Scientist: The target is propanediol dehydratase from Aeromonadaceae: MKSLHEELPVVLVHLLAGCDAGLWQQVFYGIEEEGIPFLLQPTESGDVVTAAYDAAQRSPLLVGMACTRNDIVVHFKNLRPEAPLFRLSQPLQQKTDVLRSLGNNAARLVKGLPFKSL

The starting nanobody, numbered sequentially along its chain, is: QVQLQESGGGLVQAGGSLRLSCAASGFTFSDREMGWYRQAPGKEREFVAAILWGGITFYADSVKGRFTISRDNAKNTVYLQMNSLKPEDTAVYYCAALSYRGGELNLYWGQGTQVTVSS

The predicted pose of the binder on its target:
């Protein structure tokens, strides 16, 4: 991945070490179908909540995400760092539509639209 | 081929206003995110404002309340209204278009227009 010095107007998704992004593909499709661009960016170690908050701080869209093999988190710049907006765990145990709706909600947070139930 | 051409820069006194324009061609304008960035001498290019294809806008904290981004899809043009200008707003301002395809993100840039704010 090339180093970015500019803040990009995307939902930034930090991929922590060991994250299998394919397990979260329905989430990413959910963001895309709402018309909001996202960027997957590998990051060094850390906990997933902190990584999502850092992504939200770096994005002009104020929404950030992070994932591991087991968890995905949606965060927002104006929240307390330790209290993310959404978190799902164990992607193989989640229904496809729940994963899709999480992605929709990340995009809807950008747009200021009502969230779908998870 | 994507082409972005900025205009409207110039010299203005502190407290004054300028309106930048960016004419776009070579892509479907109405479904693209557009933005403005700026670069002061010796500094990195920084985000100023963005407008999503649905009309939602975002601003850097340093310009919020003073700058307004807008778009005219019929003219394939994005604007930046800059009010209450300060010497620290002095920079080359670049129009940008965001292209997103299959997980690949590209920013396309204009040539830039100089804005100089005198104290």
């Amino acid at each position: 991945m090339k180093s970015l010095h500019e803040e990009l107007p995307v939902v930034l998704v930090h991929l922590l070490a060991g994250c299998d992004a394919g397990l979260w593909q329905q989430v990413f499709y959910g963001i895309e179908e709402e018309g909001i661009p996202f960027l997957l960016q590998p990051t060094e170690s850390g906990d997933v909540v902190t990584a999502a908050y850092d992504a939200a701080q770096r994005s002009p869209l104020l929404v950030g995400m992070a994932c591991t093999r087991n968890d995905i988190v949606v965060h927002f710049k104006n929240l307390r760092p330790e209290a993310p907006l959404f978190r799902l765990s164990q992607p193989l145990q989640q229904k496809t539509d729940v994963l899709r709706s999480l992605g929709n909600n990340a995009a809807r947070l950008v747009k200021g639209l009502p969230f779908k139930s998870l | 081929q994507v082409q972005l051409q900025e205009s409207g820069g110039g010299l203005v006194q502190a407290g004054g206003s300028l309106r930048l324009s960016c004419a776009a061609s070579g892509f479907t304008f109405s479904d693209r995110e557009m933005g403005w960035y700026r670069q002061a001498p010796g500094k990195e290019r920084e985000f100023v404002a963005a407008i999503l294809w649905g009309g939602i806008t975002f601003y850097a904290d340093s310009v919020k309340g003073r700058f307004t981004i807008s778009r005219d899809n019929a003219k394939n043009t994005v604007y930046l209204q800059m009010n209450s200008l300060k010497p620290e707003d002095t920079a080359v301002y670049y129009c940008a278009a965001l292209s997103y395809r299959g997980g690949e993100l590209n920013l396309y840039w204009g040539q830039g227009t100089q804005v100089t704010v005198s104290s």

Colleague: All structures and outcomes here are computed predictions, untested by experiment.

Scientist: The first mutant is E33→Y + W53→T. The binder's E33, in CDR1, rests against target P37, while W53, in CDR2, touches target G35 and hydrogen-bonds to its backbone. After these mutations, does it bind more or less avidly?

Colleague: Less avidly, the predictions suggest, so we keep the starting design. No reliable bound arrangement emerges, and the two effects cannot be separated.

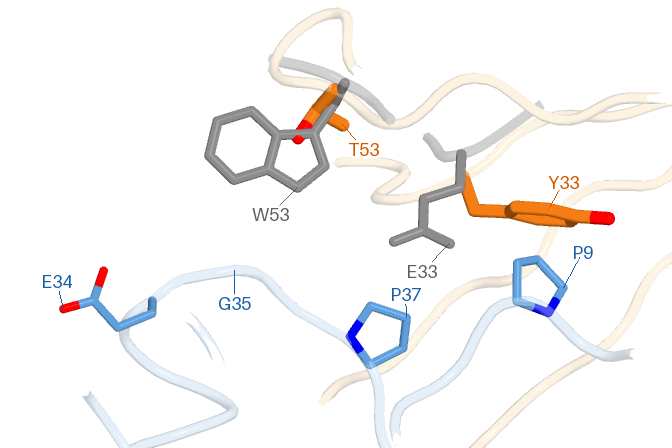
E33→Y + W53→T near target P9, E34, G35 and P37, with old side chains gray, new ones orange and target residues blue. Each close-up shows one of several predicted models, with close polar atoms joined by dashes; the discussion ignores those that don't recur across predictions.

Scientist: In CDR3, Y100 lies against target P37 and F38. Is Y100→F predicted to improve on the starting design?

Colleague: Yes, a large improvement, and it becomes the best design so far. F100 keeps both contacts and adds target E32, although binder L105 loses target L8. Only a hydroxyl is removed, so this patch probably prefers a nonpolar group, which costs less to take out of water.

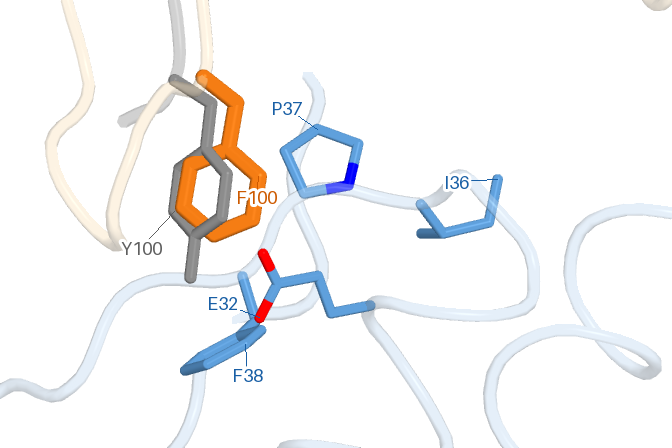
Y100→F beside target E32, I36, P37 and F38.

Scientist: With F100 in place, E33 still meets target P37, and I56 in CDR2 touches target K111. What does E33→N + I56→F do to recognition?

Colleague: Predicted recognition suffers badly, and neither mutation is kept. The binder cannot be placed with confidence, so there are no contacts to explain the loss.

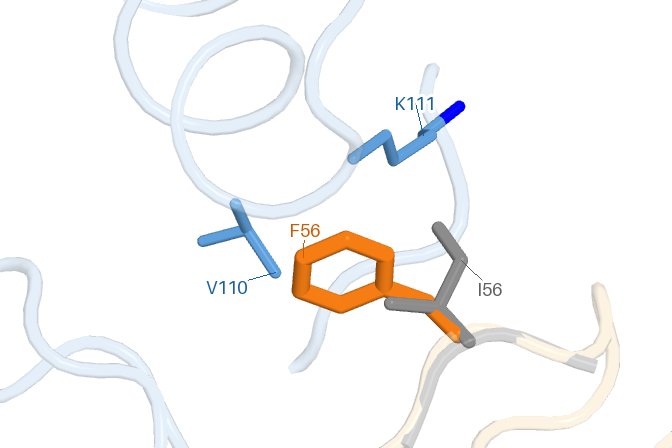
I56→F, overlaid on the earlier design's pose, near target V110 and K111.

Scientist: F58 in CDR2 sits against target L61 and V110, and L105 in CDR3 against target V10 and L39. Does F58→M + L105→I reduce the binder's hold?

Colleague: Yes, the modelled hold is greatly reduced, with no dependable pose. Both replacements are hydrophobic, so shape may matter at one or both sites: methionine lacks the flat ring, and isoleucine branches closer to the backbone.

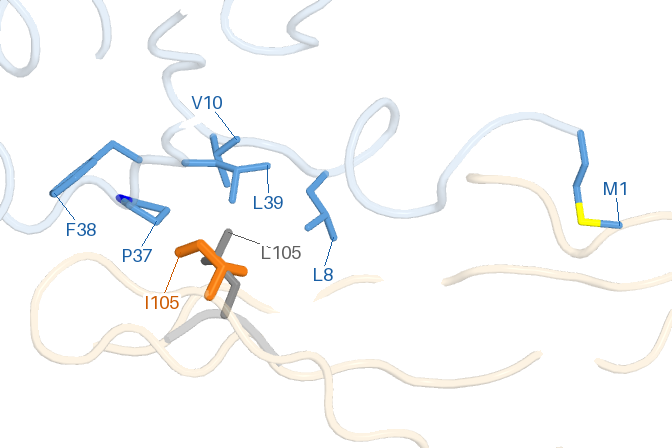
L105→I among target M1, L8, V10, P37, F38 and L39.

Scientist: I56 contacts target K111, and L98 in CDR3 nestles against target P9 and P37. Up, down or flat: how does I56→R + L98→W affect binding?

Colleague: Sharply down in the prediction, and the binder's placement is uncertain. Arginine could repel the target's lysine, or tryptophan could crowd the prolines, but this pair cannot tell us which.

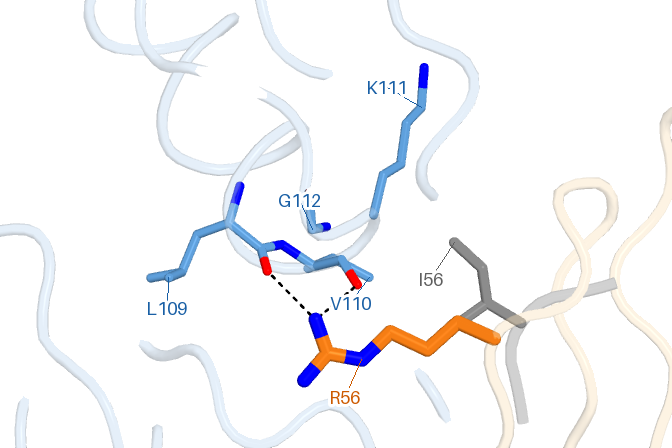
I56→R near target L109, V110, K111 and G112.

Scientist: Take L98→W alone, changing that same leucine beside target P9 and P37. Where does it stand relative to the best design so far?

Colleague: Far behind in predicted binding, again without a trustworthy pose. Tryptophan is enough to do the damage, probably because its double ring is too bulky there. That leaves the effect of I56→R unknown.

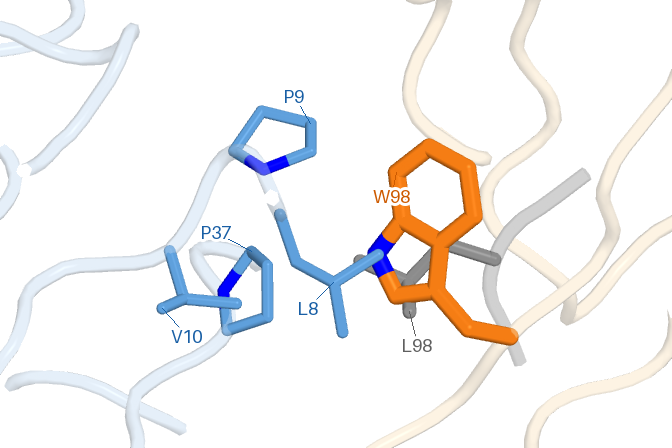
L98→W beside target L8, P9, V10 and P37.

Scientist: E33 leans on target P37, and F58 on target L61 and V110. After E33→N + F58→Y, is binding more or less avid?

Colleague: Much less avid, according to the model, which settles on no convincing complex. Both mutants containing N33 fare badly, which casts suspicion on it, but each carries a second mutation.

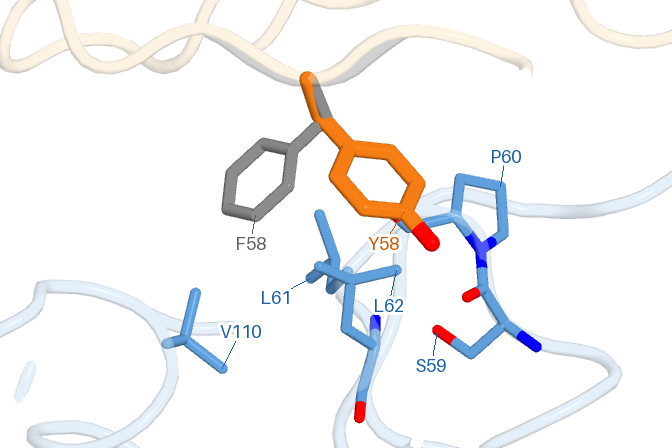
F58→Y, overlaid on the earlier design's pose, with target S59, P60, L61, L62 and V110.

Scientist: F100 touches target E32, P37 and F38, sharing P37 with the binder's E33. Is E33→M + F100→Y predicted to be an improvement?

Colleague: No, a long step backward, with no reliable structure to inspect. Restoring the hydroxyl undoes the earlier gain and could account for much of this, so methionine's part is unclear. We still carry only Y100→F.

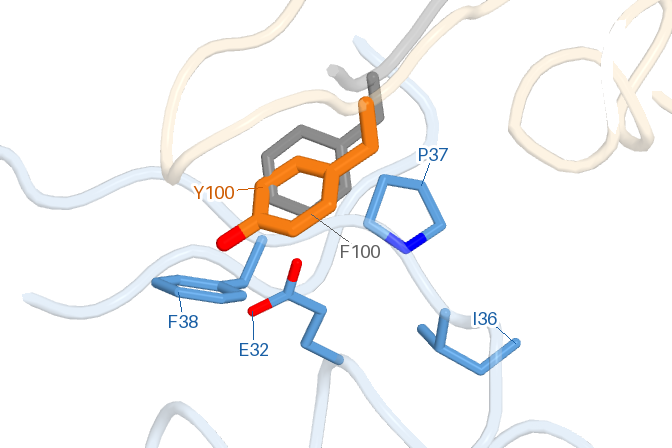
F100→Y beside target E32, I36, P37 and F38.

Scientist: Back in CDR2, W53 hydrogen-bonds to the backbone of target G35, and I56 lies against target K111. How does W53→R + I56→N affect recognition?

Colleague: Predicted recognition improves, and both mutations join the best design so far. R53 has no lasting contact and N56 only grazes K111, so their own contacts don't explain it. Elsewhere, the binder's framework Y37 gains target E6, and its G103 forms a backbone-to-backbone hydrogen bond with target L40, while its L107 loses target L8. Two more polar side chains in CDR2 may let the binder settle differently.

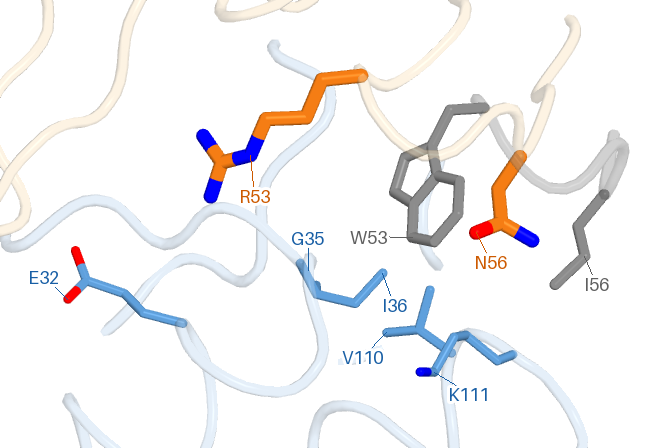
W53→R + I56→N near target E32, G35, I36, V110 and K111.

Scientist: In this new design, F58 contacts target P60, L61 and V110. Does F58→Y alone reduce the hold?

Colleague: Yes, the predicted hold is reduced, so F58 stays. Y58 keeps P60 and L61 and hydrogen-bonds to the backbone of V110, but the pose shifts. Binder L98 and L107 gain target P37 and L8, respectively. However, framework R45 loses its packing and salt bridge with target E6, and binder G103 loses its bond to target L40. Accommodating the hydroxyl seems to cost more than the new bond returns.

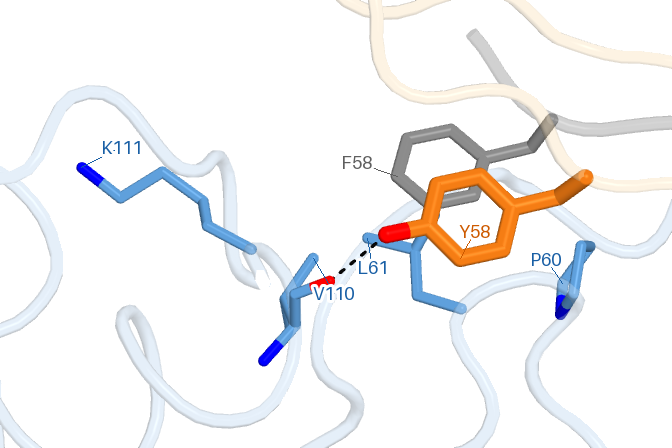
F58→Y with target P60, L61, V110 and K111.

Scientist: N56 just brushes target K111, while F58 covers target P60, L61 and V110. Is binding up, down or flat with N56→Q + F58→A?

Colleague: Far down, as computed. Q56 remains at the fringe of K111, and A58 reaches only P60. Binder L52 picks up target L61, but binder Y37 and R45 lose target E6, salt bridge included. Removing the ring from its hydrophobic patch is the likelier cause, though this mutant doesn't isolate it.

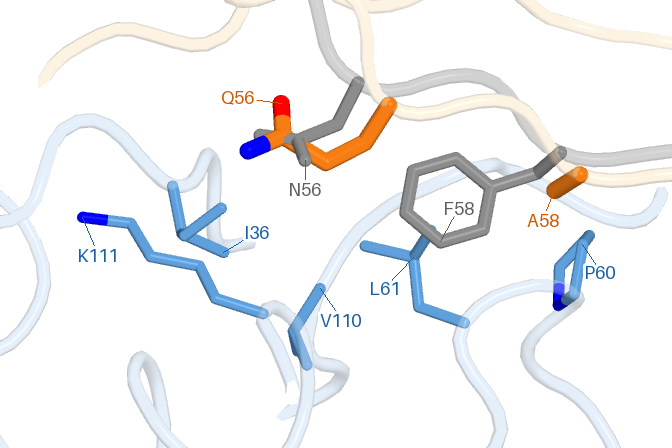
N56→Q + F58→A near target I36, P60, L61, V110 and K111.

Scientist: The binder's R32, in CDR1, makes no persistent contact, and its F100 now rests on target V10 and P37. Where does R32→Y + F100→L stand against the best design so far?

Colleague: Ahead in predicted binding, and both mutations carry forward. Y32 also has no stable partner, while L100 touches target V10, P37, F38 and L39. Binder Y37 gains packing with target E7 and binder L52 with target L61, though G103's bond to target L40 goes. Leucine may fit this hydrophobic stretch better than a rigid ring, but an indirect contribution from Y32 remains possible.

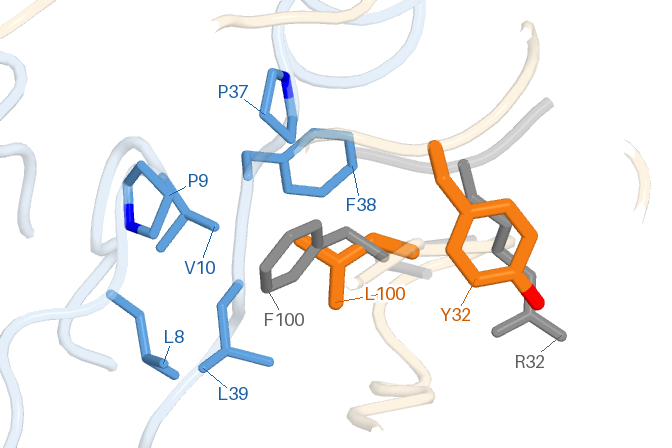
R32→Y + F100→L with target L8, P9, V10, P37, F38 and L39.

Scientist: F58 still lies on target P60, L61 and V110, and G103 in CDR3 now has no regular partner. Does F58→Y + G103→T loosen the hold?

Colleague: Yes, the expected hold is weaker. Y58 again bonds to the backbone of V110 but leaves P60, T103 finds no steady contact, and binder L100 loses target P37. This agrees with the setback from tyrosine alone, although threonine might also restrict the loop.

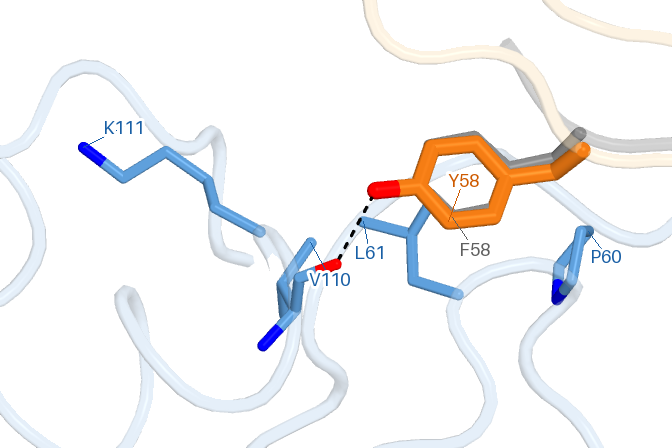
F58→Y beside target P60, L61, V110 and K111.

Scientist: With E33 against target P37 and G103 still unengaged, what is the effect of E33→T + G103→R on recognition?

Colleague: Recognition suffers in the model. T33 touches target P9 instead, and R103 hydrogen-bonds to target Q25 while lying along F28, F38 and L40. Meanwhile, binder L52 loses target L61, and binder L100 loses target V10. The arginine's new contacts apparently fail to offset changes to the existing fit, and either mutation could be responsible.

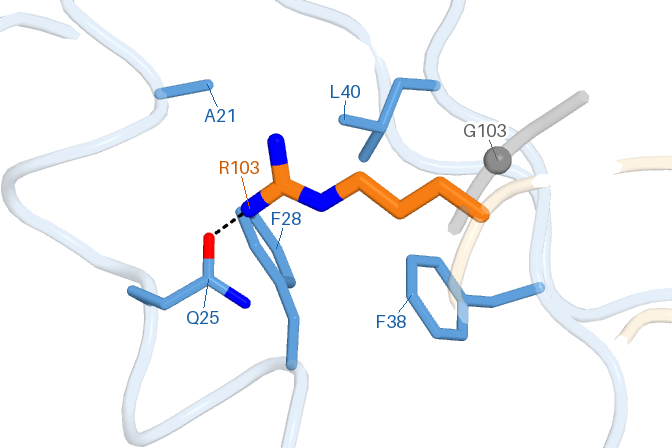
G103→R among target A21, Q25, F28, F38 and L40.

Scientist: L107 in CDR3 sits against target L8. Does L107→D send binding up, down or leave it flat?

Colleague: Down, by prediction, so L107 stays. D107 trades L8 for contact and a salt bridge with target K2. Binder L98 takes up L8, and the backbones of binder G102 and G103 bond to target E32 and L40, respectively. But binder L52 loses target L61, and framework W109 loses target E6. A salt bridge near a possibly mobile chain end may be a poor substitute for hydrophobic packing.

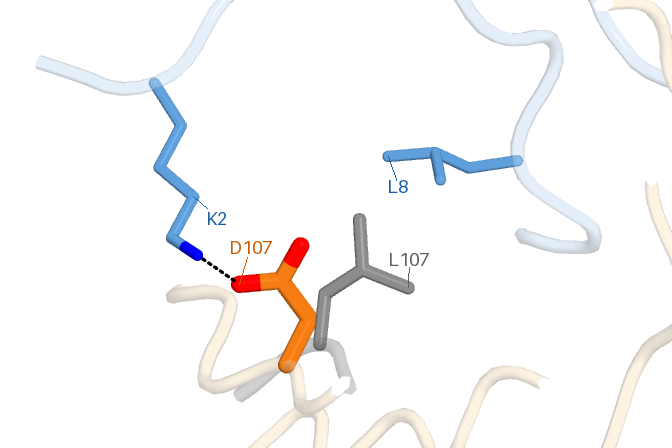
L107→D with target K2 and L8.

Scientist: R53 only skims target G35 and I36. Where does R53→S stand relative to the best design so far?

Colleague: About level in predicted binding, so R53 is retained. S53 makes no sustained contact, which suggests that the arginine's light touch contributes little.

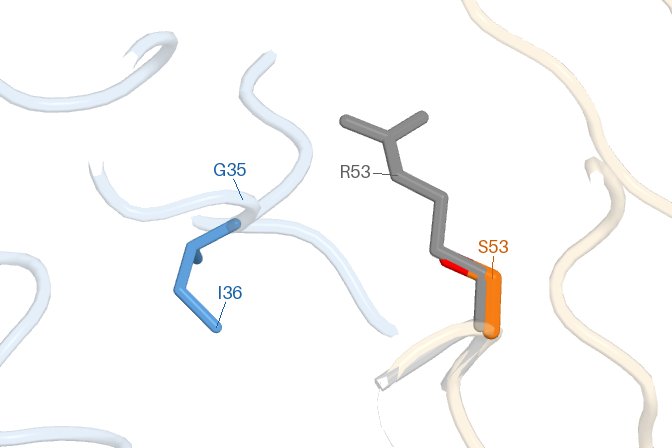
R53→S near target G35 and I36.

Scientist: Which design ranks best overall?

Colleague: The one carrying R32→Y + W53→R + I56→N + Y100→L. It is predicted to bind far better than the start, with a confidently modelled interface: QVQLQESGGGLVQAGGSLRLSCAASGFTFSDYEMGWYRQAPGKEREFVAAILRGGNTFYADSVKGRFTISRDNAKNTVYLQMNSLKPEDTAVYYCAALSLRGGELNLYWGQGTQVTVSS

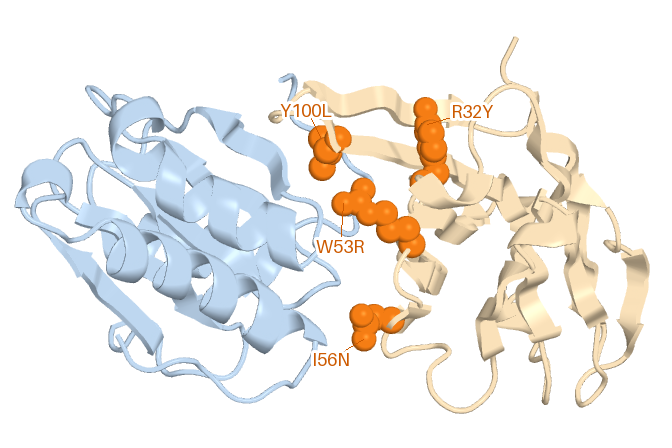
The whole final complex, with the target pale blue, the binder pale orange and side chains that differ from the start as orange spheres.

Scientist: What does this target want from a binder?

Colleague: The predictions favor nonpolar side chains of the right size on two patches. In CDR3, L98, L100 and L107 cover the target's L8 to V10 and P37 to L39. In CDR2, F58 covers target P60, L61 and V110, with L52 alongside. Framework Y37, E44, R45, F47 and W109 engage the target's H5 to E7 loop through packing, hydrogen bonds and a salt bridge, though no mutant tests them directly.

Polar residues are acceptable at binder positions 53 and 56. Keeping E33 against target P37 looks prudent, since every mutant replacing it ranks lower, although always with a second mutation. The predictions argue against tyrosine at 58 or 100, tryptophan at 98, aspartate at 107, and probably losing the ring at 58. They favor preserving the fit across the whole interface over adding a hydrogen bond or salt bridge that disturbs it.